The starting design is a nanobody that the model cannot seat with any confidence on its target, a DUF402 domain-containing protein from a Chloroflexota bacterium. Every structure and outcome described here comes from prediction, and none from experiment.

Target sequence: MYPIVRVQKLIPDGSVWQRYRAYRLPDVHGVARVYGPAGTRWWNPLGGWVTRTPGISLFHPGHPFVISCHGPDDDKRFYIDIVRASTVGGDLIEYLDLYLDVMIDSARSVSEKDEQHLHRLDAAEQAFVRRARDDVRARIAARDPLFDPGSEYFALPAEAKLLEAVPD

Starting nanobody: QVQLVESGGGLVQAGDSLRLSCAASGRKLKVLQAGWFRQAPGKERERVASINIIEGKTDYADSVKGRFTISRDNAKRTLYLQMNTLKPEDTAVYYCAARYEGNSFYWGQGTQVTVSS

Modelled complex:
Amino acid sequence: MYPIVRVQKLIPDGSVWQRYRAYRLPDVHGVARVYGPAGTRWWNPLGGWVTRTPGISLFHPGHPFVISCHGPDDDKRFYIDIVRASTVGGDLIEYLDLYLDVMIDSARSVSEKDEQHLHRLDAAEQAFVRRARDDVRARIAARDPLFDPGSEYFALPAEAKLLEAVPD
Amino acid sequence: QVQLVESGGGLVQAGDSLRLSCAASGRKLKVLQAGWFRQAPGKERERVASINIIEGKTDYADSVKGRFTISRDNAKRTLYLQMNTLKPEDTAVYYCAARYEGNSFYWGQGTQVTVSS
């Protein structure tokens, strides 16, 4: 049985922006892995939503990003948050979202979304965000396994495939 | 990028009606959730009304149920809040927010509504 963990995305004012409960998978090379089956309830200020596809998210305190791979087996996509201050505890994973996101579609095309609040970061923080974004893009171009849906980071054990979404 | 801009605020008398608009511009993304929030001086921002398009649900704060109605016009990329039977307690800055595909979330800048007794 896999432990249940709470995942909380914070924004710079310290408030919780999104949260969900999901299963902690065994780490791969020191990287924490969290599995949310389809049906996982995410909370946000608008009340939240329920996921329609399974997803695995990767967390490491040394990464300036959080990587989420989601979608059906034949259409895996990536959503990468640029972050600071990730913490990986037994019951709780938290990270500070710095507004900029990088996405990879199933054809491996890379795009970015600037959140409208990026301008609220000071100049040093904006420079950090740009450096982290550039690192992410370079790793994607170099085919880093962290961004490869076929890598062991995203391997889902057979027994985990039977899990239902954690009740809200 | 998506930008949200509220309009339609102003000064009205208790009992009046007012309709707020929230126009989206920029990248055309599929909207998944949208809503209205308000913040009165000295108070925390509160959700007033929301719509979850995928789940087909609307929700309202108890203080506005029966008086306020959220709606949208997809062709105009605009979210509305119809506010009827306004009370001085409805005085606040009103903000719209929306979540789009790809988990993108945007806030508007806000529009002031002032209801005099």
């Amino acid at each position: 049985m896999y432990p249940i963990v709470r995942v909380q995305k914070l924004i710079p004012d310290g408030s919780v922006w999104q949260r969900y409960r999901a299963y902690r998978l065994p780490d791969v090379h020191g990287v924490a892995r969290v599995y949310g089956p389809a049906g996982t309830r995410w909370w946000n200020p608008l009340g939240g939503w329920v996921t329609r596809t399974p997803g695995i998210s990767l967390f490491h305190p040394g990464h300036p990003f959080v990587i989420s791979c989601h979608g059906p087996d034949d259409d895996k996509r990536f959503y990468i948050d640029i972050v600071r201050a990730s913490t990986v505890g037994g019951d709780l994973i938290e990270y500070l979202d710095l507004y900029l996101d990088v996405m990879i579609d199933s054809a491996r095309s890379v795009s970015e979304k600037d959140e409208q609040h990026l301008h609220r970061l000071d100049a040093a923080e904006q420079a950090f965000v740009r450096r982290a974004r550039d690192d992410v893009r370079a790793r994607i171009a170099a085919r880093d396994p962290l961004f490869d849906p076929g890598s062991e980071y995203f391997a889902l054990p057979a027994e985990a495939k039977l899990l239902e979404a954690v009740p809200d | 990028q998506v930008q949200l801009v509220e309009s339609g605020g102003g000064l009205v008398q208790a009992g009046d009606s007012l309709r707020l608009s929230c126009a989206a511009s920029g990248r055309k993304l599929k909207v998944l959730q949208a809503g209205w929030f308000r913040q009165a001086p000295g108070k925390e921002r509160e959700r007033v009304a929301s719509i979850n398009i995928i789940e087909g649900k609307t929700d309202y704060a108890d203080s506005v149920k029966g008086r306020f109605t959220i709606s949208r016009d997809n062709a105009k990329r605009t979210l509305y809040l119809q506010m009827n039977t306004l009370k001085p307690e409805d005085t606040a800055v009103y903000y719209c927010a929306a979540r789009y595909e790809g988990n993108s979330f945007y806030w508007g800048q806000g529009t002031q509504v002032t209801v005099s007794s």

Residues are numbered sequentially along each chain, not by an antibody scheme. Each step is compared with the baseline, the best design up to that point.

The first step puts phenylalanine in place of the nanobody's Asn103, in CDR3, and the design ranks lower. A small polar amide becomes an aromatic ring, but neither version has a dependable pose, so there are no contacts to explain the loss.

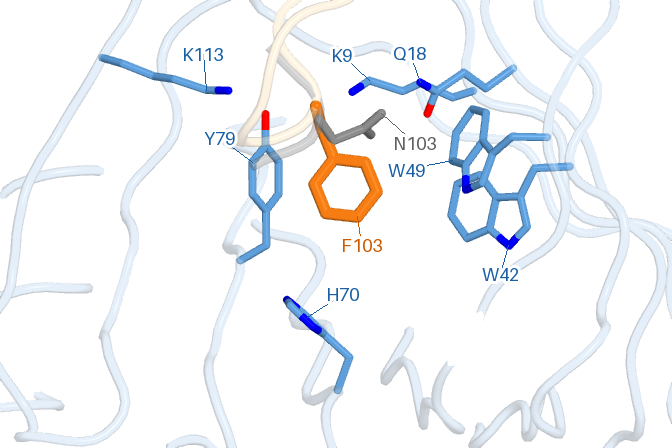
Phenylalanine in place of Asn103, near target Trp49, Tyr79 and Lys113, with the old side chain gray, the new one orange and target residues blue. Dashes in these pictures mark polar contacts in a single prediction; the text counts only contacts that most of the models share.

Arginine in place of Gly102, one position earlier in CDR3, leaves the ranking about level. The loop gains a long, positive side chain, yet its placement stays uncertain, and glycine is kept.

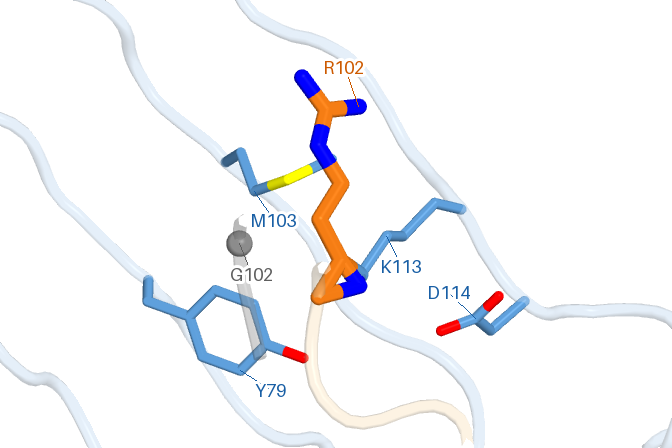
Arginine in place of Gly102, with target Tyr79, Met103, Lys113 and Asp114.

Next come isoleucine in place of Leu32 in CDR1 and, in CDR2, asparagine in place of Gly56 and threonine in place of Lys57. The result is a predicted loss. The nanobody still finds no definite seat, and the mutations cannot be judged separately.

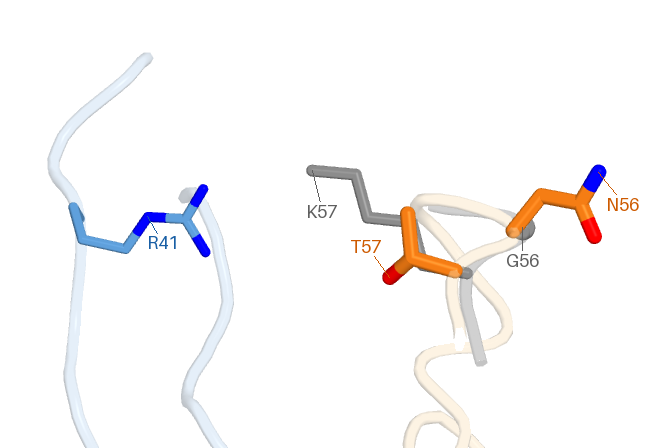
Asparagine in place of Gly56 and threonine in place of Lys57, with target Arg41.

Isoleucine in place of Ser50, in CDR2, is computed to be unfavorable. A small hydroxyl-bearing side chain gives way to a branched hydrocarbon, though without a reliable pose the cause is unclear.

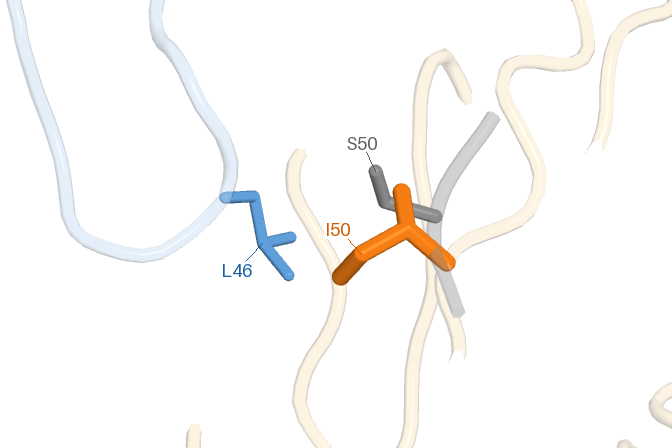
Isoleucine in place of Ser50, with target Leu46.

With isoleucine in place of Arg99, in CDR3, the design ranks lower. The pose remains unresolved, so trading this charge for a hydrophobic group is not enough in itself.

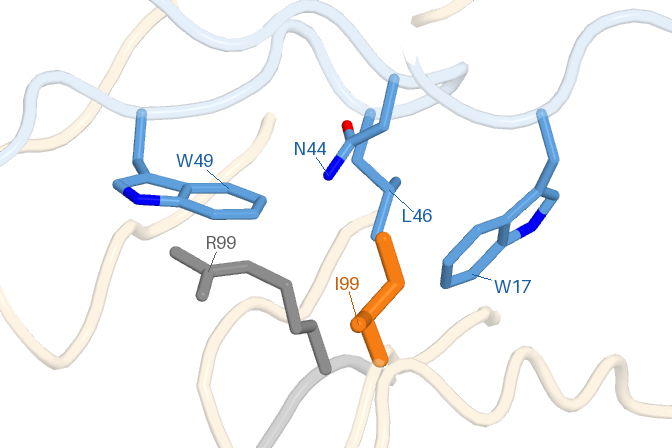
Isoleucine in place of Arg99, with target Trp17, Asn44, Leu46 and Trp49.

The following step combines isoleucine in place of Leu32, methionine in place of Gln33 and phenylalanine in place of Arg99. The modelled interface improves greatly, and a confident pose appears. All three new side chains rest against the target's Trp49, and Met33 also lies along Leu46 and Gly47 in the adjoining target loop.

Nonpolar side chains probably suit the broad ring of Trp49 and the neighboring leucine better than the earlier glutamine and arginine did. The credit belongs to the set, since none of the three is tested alone. All are carried into the new baseline.

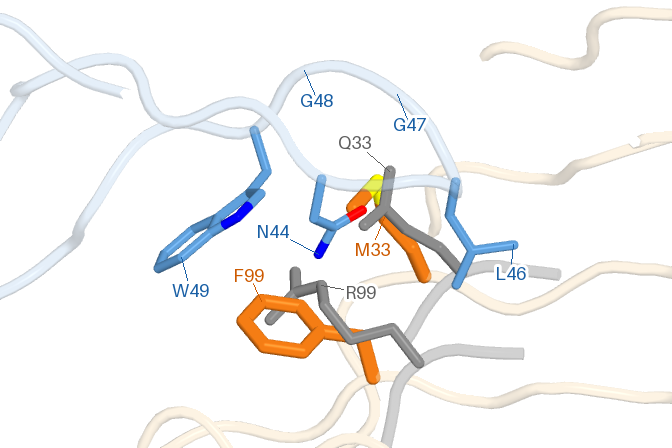
Methionine in place of Gln33 and phenylalanine in place of Arg99, with target Leu46, Gly47 and Trp49.

Threonine in place of Tyr106, in CDR3, brings a large predicted loss. The tyrosine lies against the target's Lys113, and with threonine the pose becomes uncertain. An aromatic ring offers a flat surface to lysine's long chain, which a short, branched residue probably cannot match.

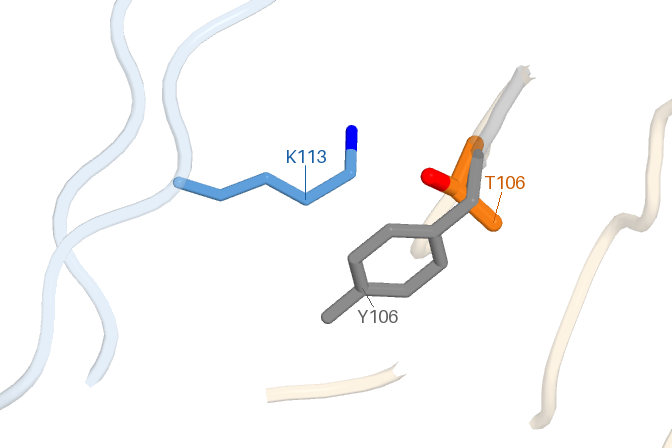
Threonine in place of Tyr106, laid onto the earlier design's pose, with target Lys113.

When alanine goes in place of Met33, the modelled interface deteriorates sharply and the nanobody loses its defined position. Methionine spans the target's Leu46, Gly47 and Trp49, whereas alanine offers only a methyl group. This single mutation suggests that reach matters here, beyond simply being nonpolar.

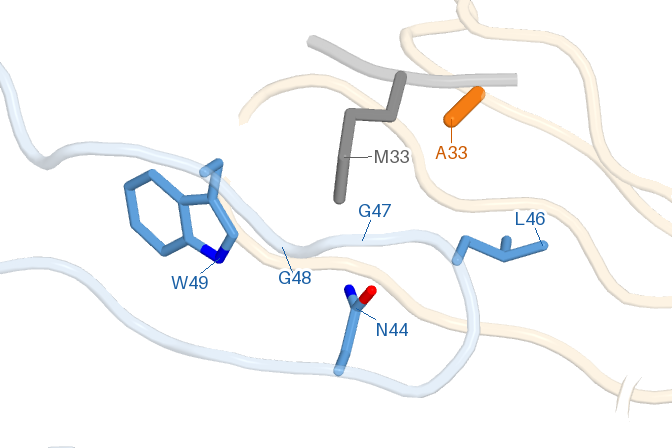
Alanine in place of Met33, with target Leu46, Gly47 and Trp49.

Methionine in place of Ile32, tyrosine in place of Ala98 and arginine in place of Ser104 together rank far lower. In the baseline, Ile32 meets the target's Trp49, while Ala98 and Ser104 only graze Leu46 and Lys113, respectively. The variant has no settled pose. Tyrosine may crowd the site, or arginine may repel the lysine, but the causes cannot be separated.

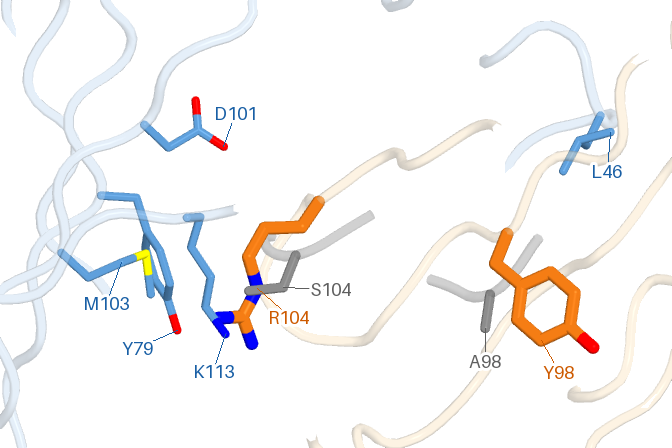
Arginine in place of Ser104 and tyrosine in place of Ala98, with target Leu46, Met103 and Lys113.

Glycine in place of Ser50, isoleucine in place of Glu55 and serine in place of Phe105 are computed to be strongly unfavorable. Ser50 had hydrogen-bonded to the backbone of the target's Leu46, and CDR2's Glu55 had brushed Arg41 and the stretch from Gly48 to Val50. Phe105, in CDR3, had nestled among target Trp17, Asn44, Pro45 and Leu46. A hydroxyl, a charge and a ring disappear at once, and any of them could account for the loss of a reliable pose.

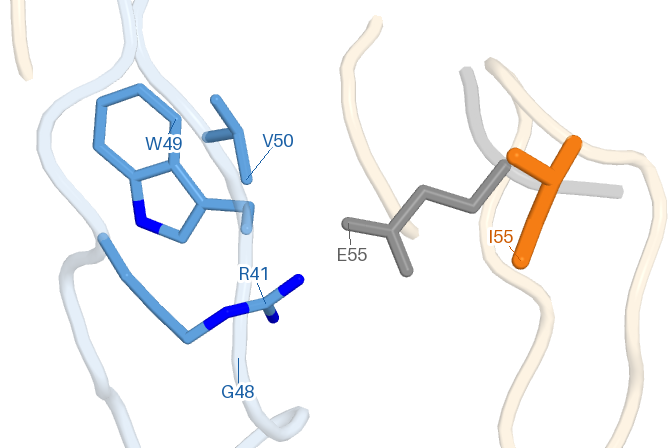
Isoleucine in place of Glu55, laid onto the earlier design's pose, with target Arg41, Gly48, Trp49 and Val50.

Another step puts tyrosine in place of Ser50, proline in place of Glu55 and alanine in place of Phe99, for a large predicted loss. The model can no longer place the nanobody. Alanine removes the ring that met the target's Trp49, tyrosine adds bulk beside Leu46, and proline constrains CDR2, so the blame cannot be assigned.

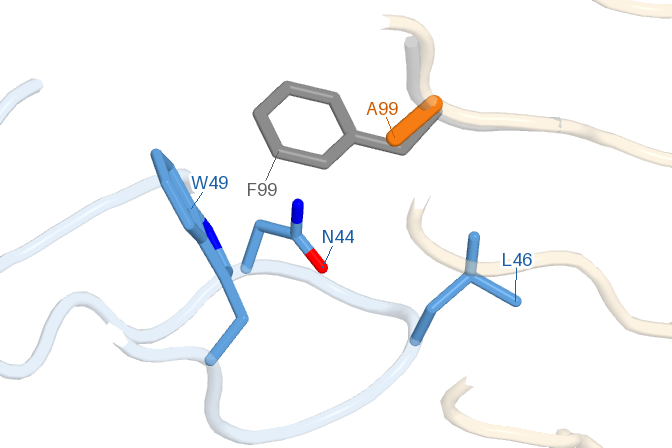
Alanine in place of Phe99, laid onto the earlier design's pose, with target Asn44, Leu46 and Trp49.

With glycine in place of Ile32, glutamate in place of Gly35 and isoleucine in place of Ser104, the design ranks much lower. Position 32 loses the side chain that touched the target's Trp49, and CDR1 position 35, previously just within reach of Leu46, gains a charge. Either could explain why the pose becomes doubtful, so little is learned about isoleucine at 104.

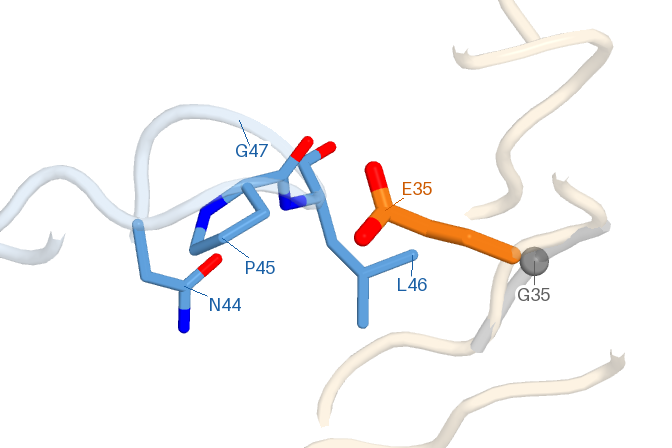
Glutamate in place of Gly35, laid onto the earlier design's pose, with target Asn44, Pro45, Leu46 and Gly47.

Arginine in place of Met33, aspartate in place of Ser50 and valine in place of Tyr106 make the modelled interface deteriorate severely, leaving no trustworthy pose. Charges arrive where the nanobody met the target's Leu46 and Trp49, and the ring beside Lys113 is removed. The result fits the earlier losses at these positions without singling one out.

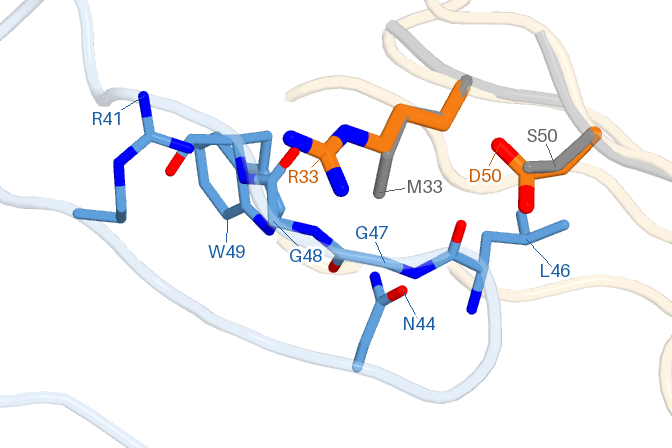
Arginine in place of Met33 and aspartate in place of Ser50, laid onto the earlier design's pose, with target Leu46, Gly47 and Trp49.

Valine in place of Ile32, methionine in place of Ala98 and tryptophan in place of Tyr106 yield no clear predicted change. Valine still reaches the target's Trp49 and tryptophan still lies against Lys113, while Met98 has no lasting target contact. Preserving a branched hydrocarbon at 32 and an aromatic ring at 106 seems to be tolerated. The baseline stays as it is.

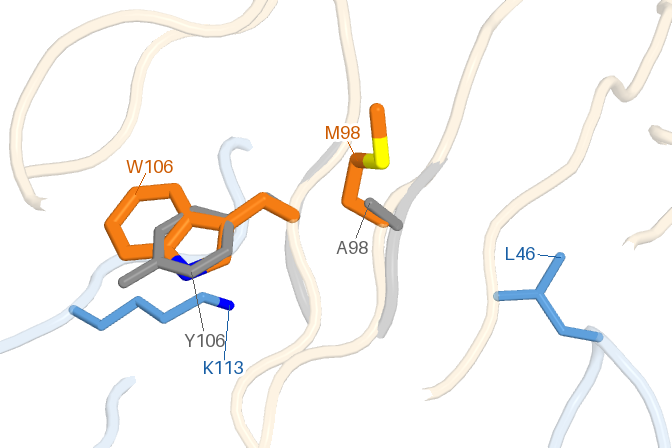
Tryptophan in place of Tyr106 and methionine in place of Ala98, with target Leu46 and Lys113.

Then come arginine in place of Lys30 and valine in place of Ala34, both in CDR1, with valine in place of Ile54 in CDR2. This design ranks higher. Lys30 had no consistent partner, whereas Arg30 lies against the target's Arg52, despite their like charges. Val34 only skims Leu46, as alanine did, and Val54 gives up isoleucine's faint contact with Arg52.

Elsewhere, the nanobody's Glu101 forms a salt bridge with target Arg52, and its Ala97 settles against Leu46. The gain may come from these indirect adjustments, and no single mutation can claim it. All three join the baseline.

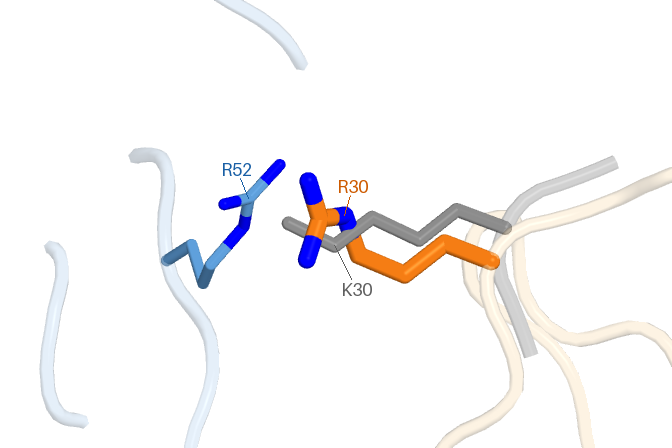
Arginine in place of Lys30, with target Arg52.

Leucine in place of Ser104, in CDR3, gives a predicted gain. Serine hardly reached the target's Lys113, while leucine sits against it, plausibly covering the hydrocarbon part of the lysine. The nanobody's framework Arg45 also comes near target Arg120, a like-charge pairing unlikely to help. Leu104 is carried forward.

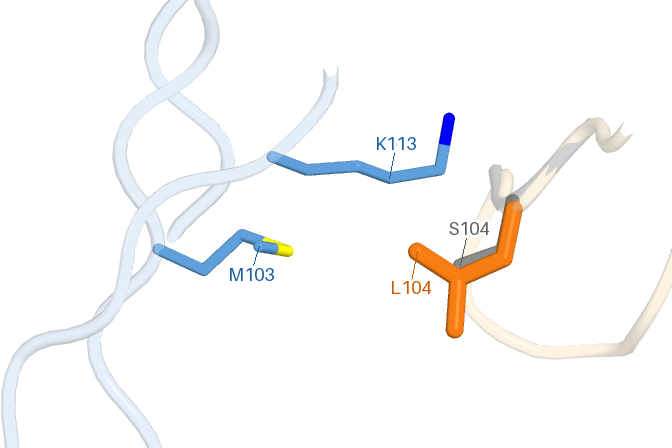
Leucine in place of Ser104, with target Met103 and Lys113.

Asparagine in place of Ser50, isoleucine in place of Ala97 and glycine in place of Phe99 are computed to be highly unfavorable. The pose shifts. Where Ser50 now makes only light contact with the target's Leu46, Asn50 presses against it and hydrogen-bonds to its backbone. Ile97 adds target Trp17 to alanine's contact with Leu46, but Gly99 loses Trp49.

The nanobody's Phe37 exchanges Leu46 for Trp17, its Met33 leaves Gly47, and its Phe105 reaches Trp49. Its Arg45 moves from target Arg120 into a salt bridge with Asp13. New contacts thus need not mean a better design, and here they may fail to make up for the missing ring at 99.

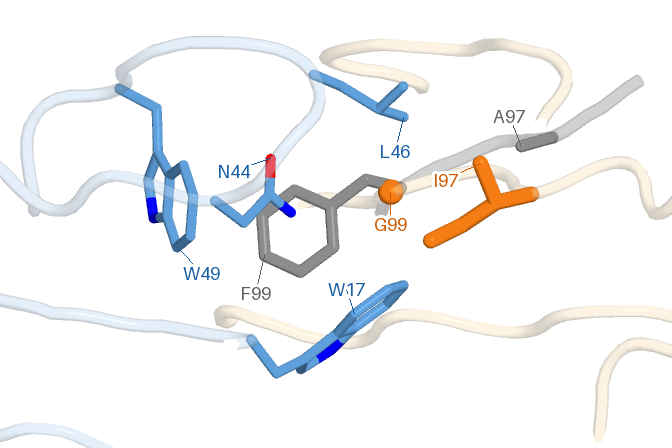
Isoleucine in place of Ala97 and glycine in place of Phe99, with target Trp17, Leu46 and Trp49.

Aspartate in place of Phe105 produces a large predicted loss, and confidence in the pose goes with it. The phenylalanine fits among the target's Trp17, Asn44, Pro45 and Leu46, while its backbone hydrogen-bonds to Lys113. A short carboxylate probably cannot fill this largely nonpolar space and would be costly to bury.

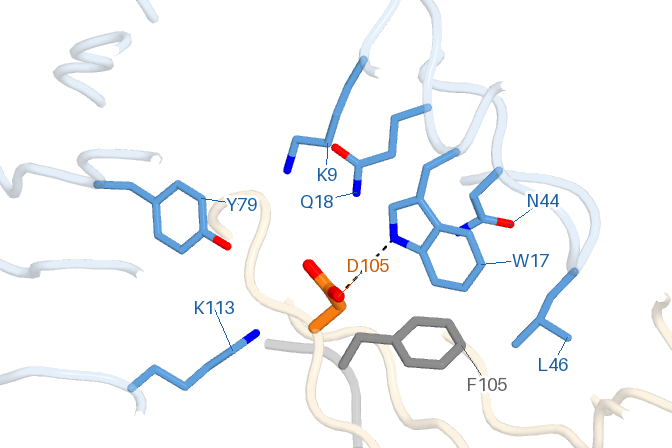
Aspartate in place of Phe105, with target Trp17, Asn44, Leu46 and Lys113.

The best design overall is the baseline reached with Leu104. It differs from the start by Arg30, Ile32, Met33, Val34, Val54, Phe99 and Leu104, ranks far higher, and has a confidently predicted interface.

Final nanobody: QVQLVESGGGLVQAGDSLRLSCAASGRKLRVIMVGWFRQAPGKERERVASINIVEGKTDYADSVKGRFTISRDNAKRTLYLQMNTLKPEDTAVYYCAAFYEGNLFYWGQGTQVTVSS

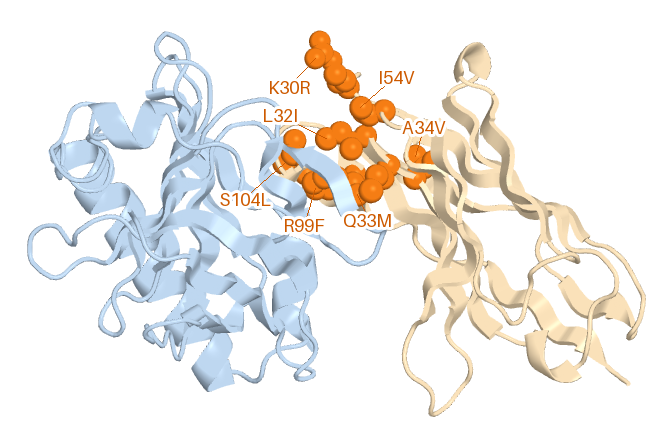
The whole final complex, with the target pale blue, the nanobody pale orange and the side chains that differ from the start as orange spheres.

Against this target, the predictions favor nonpolar cover for Leu46 and Trp49. That means a branched hydrocarbon at nanobody position 32, methionine's long reach at 33 and phenylalanine at 99, with Phe37 and Ala97 also meeting Leu46. They favor phenylalanine at 105, between target Trp17 and the loop from Asn44 to Leu46, with framework Trp107 adjoining Trp17 and His117. Beside target Lys113, they prefer leucine at 104 and an aromatic ring at 106.

Polar contacts complete the modelled interface. The nanobody's Arg47 and Asn52 hydrogen-bond to the backbone of target Leu46 and Gly48, respectively, and its Glu55 pairs with target Arg41, though none is tested alone. The predictions also favor keeping Asn103, which lies against target Tyr79, and Ser50, since every variant replacing it ranks lower. Above all, they argue against shrinking the side chains at 33, 99, 105 and 106, or bringing charge into the nonpolar center of the interface.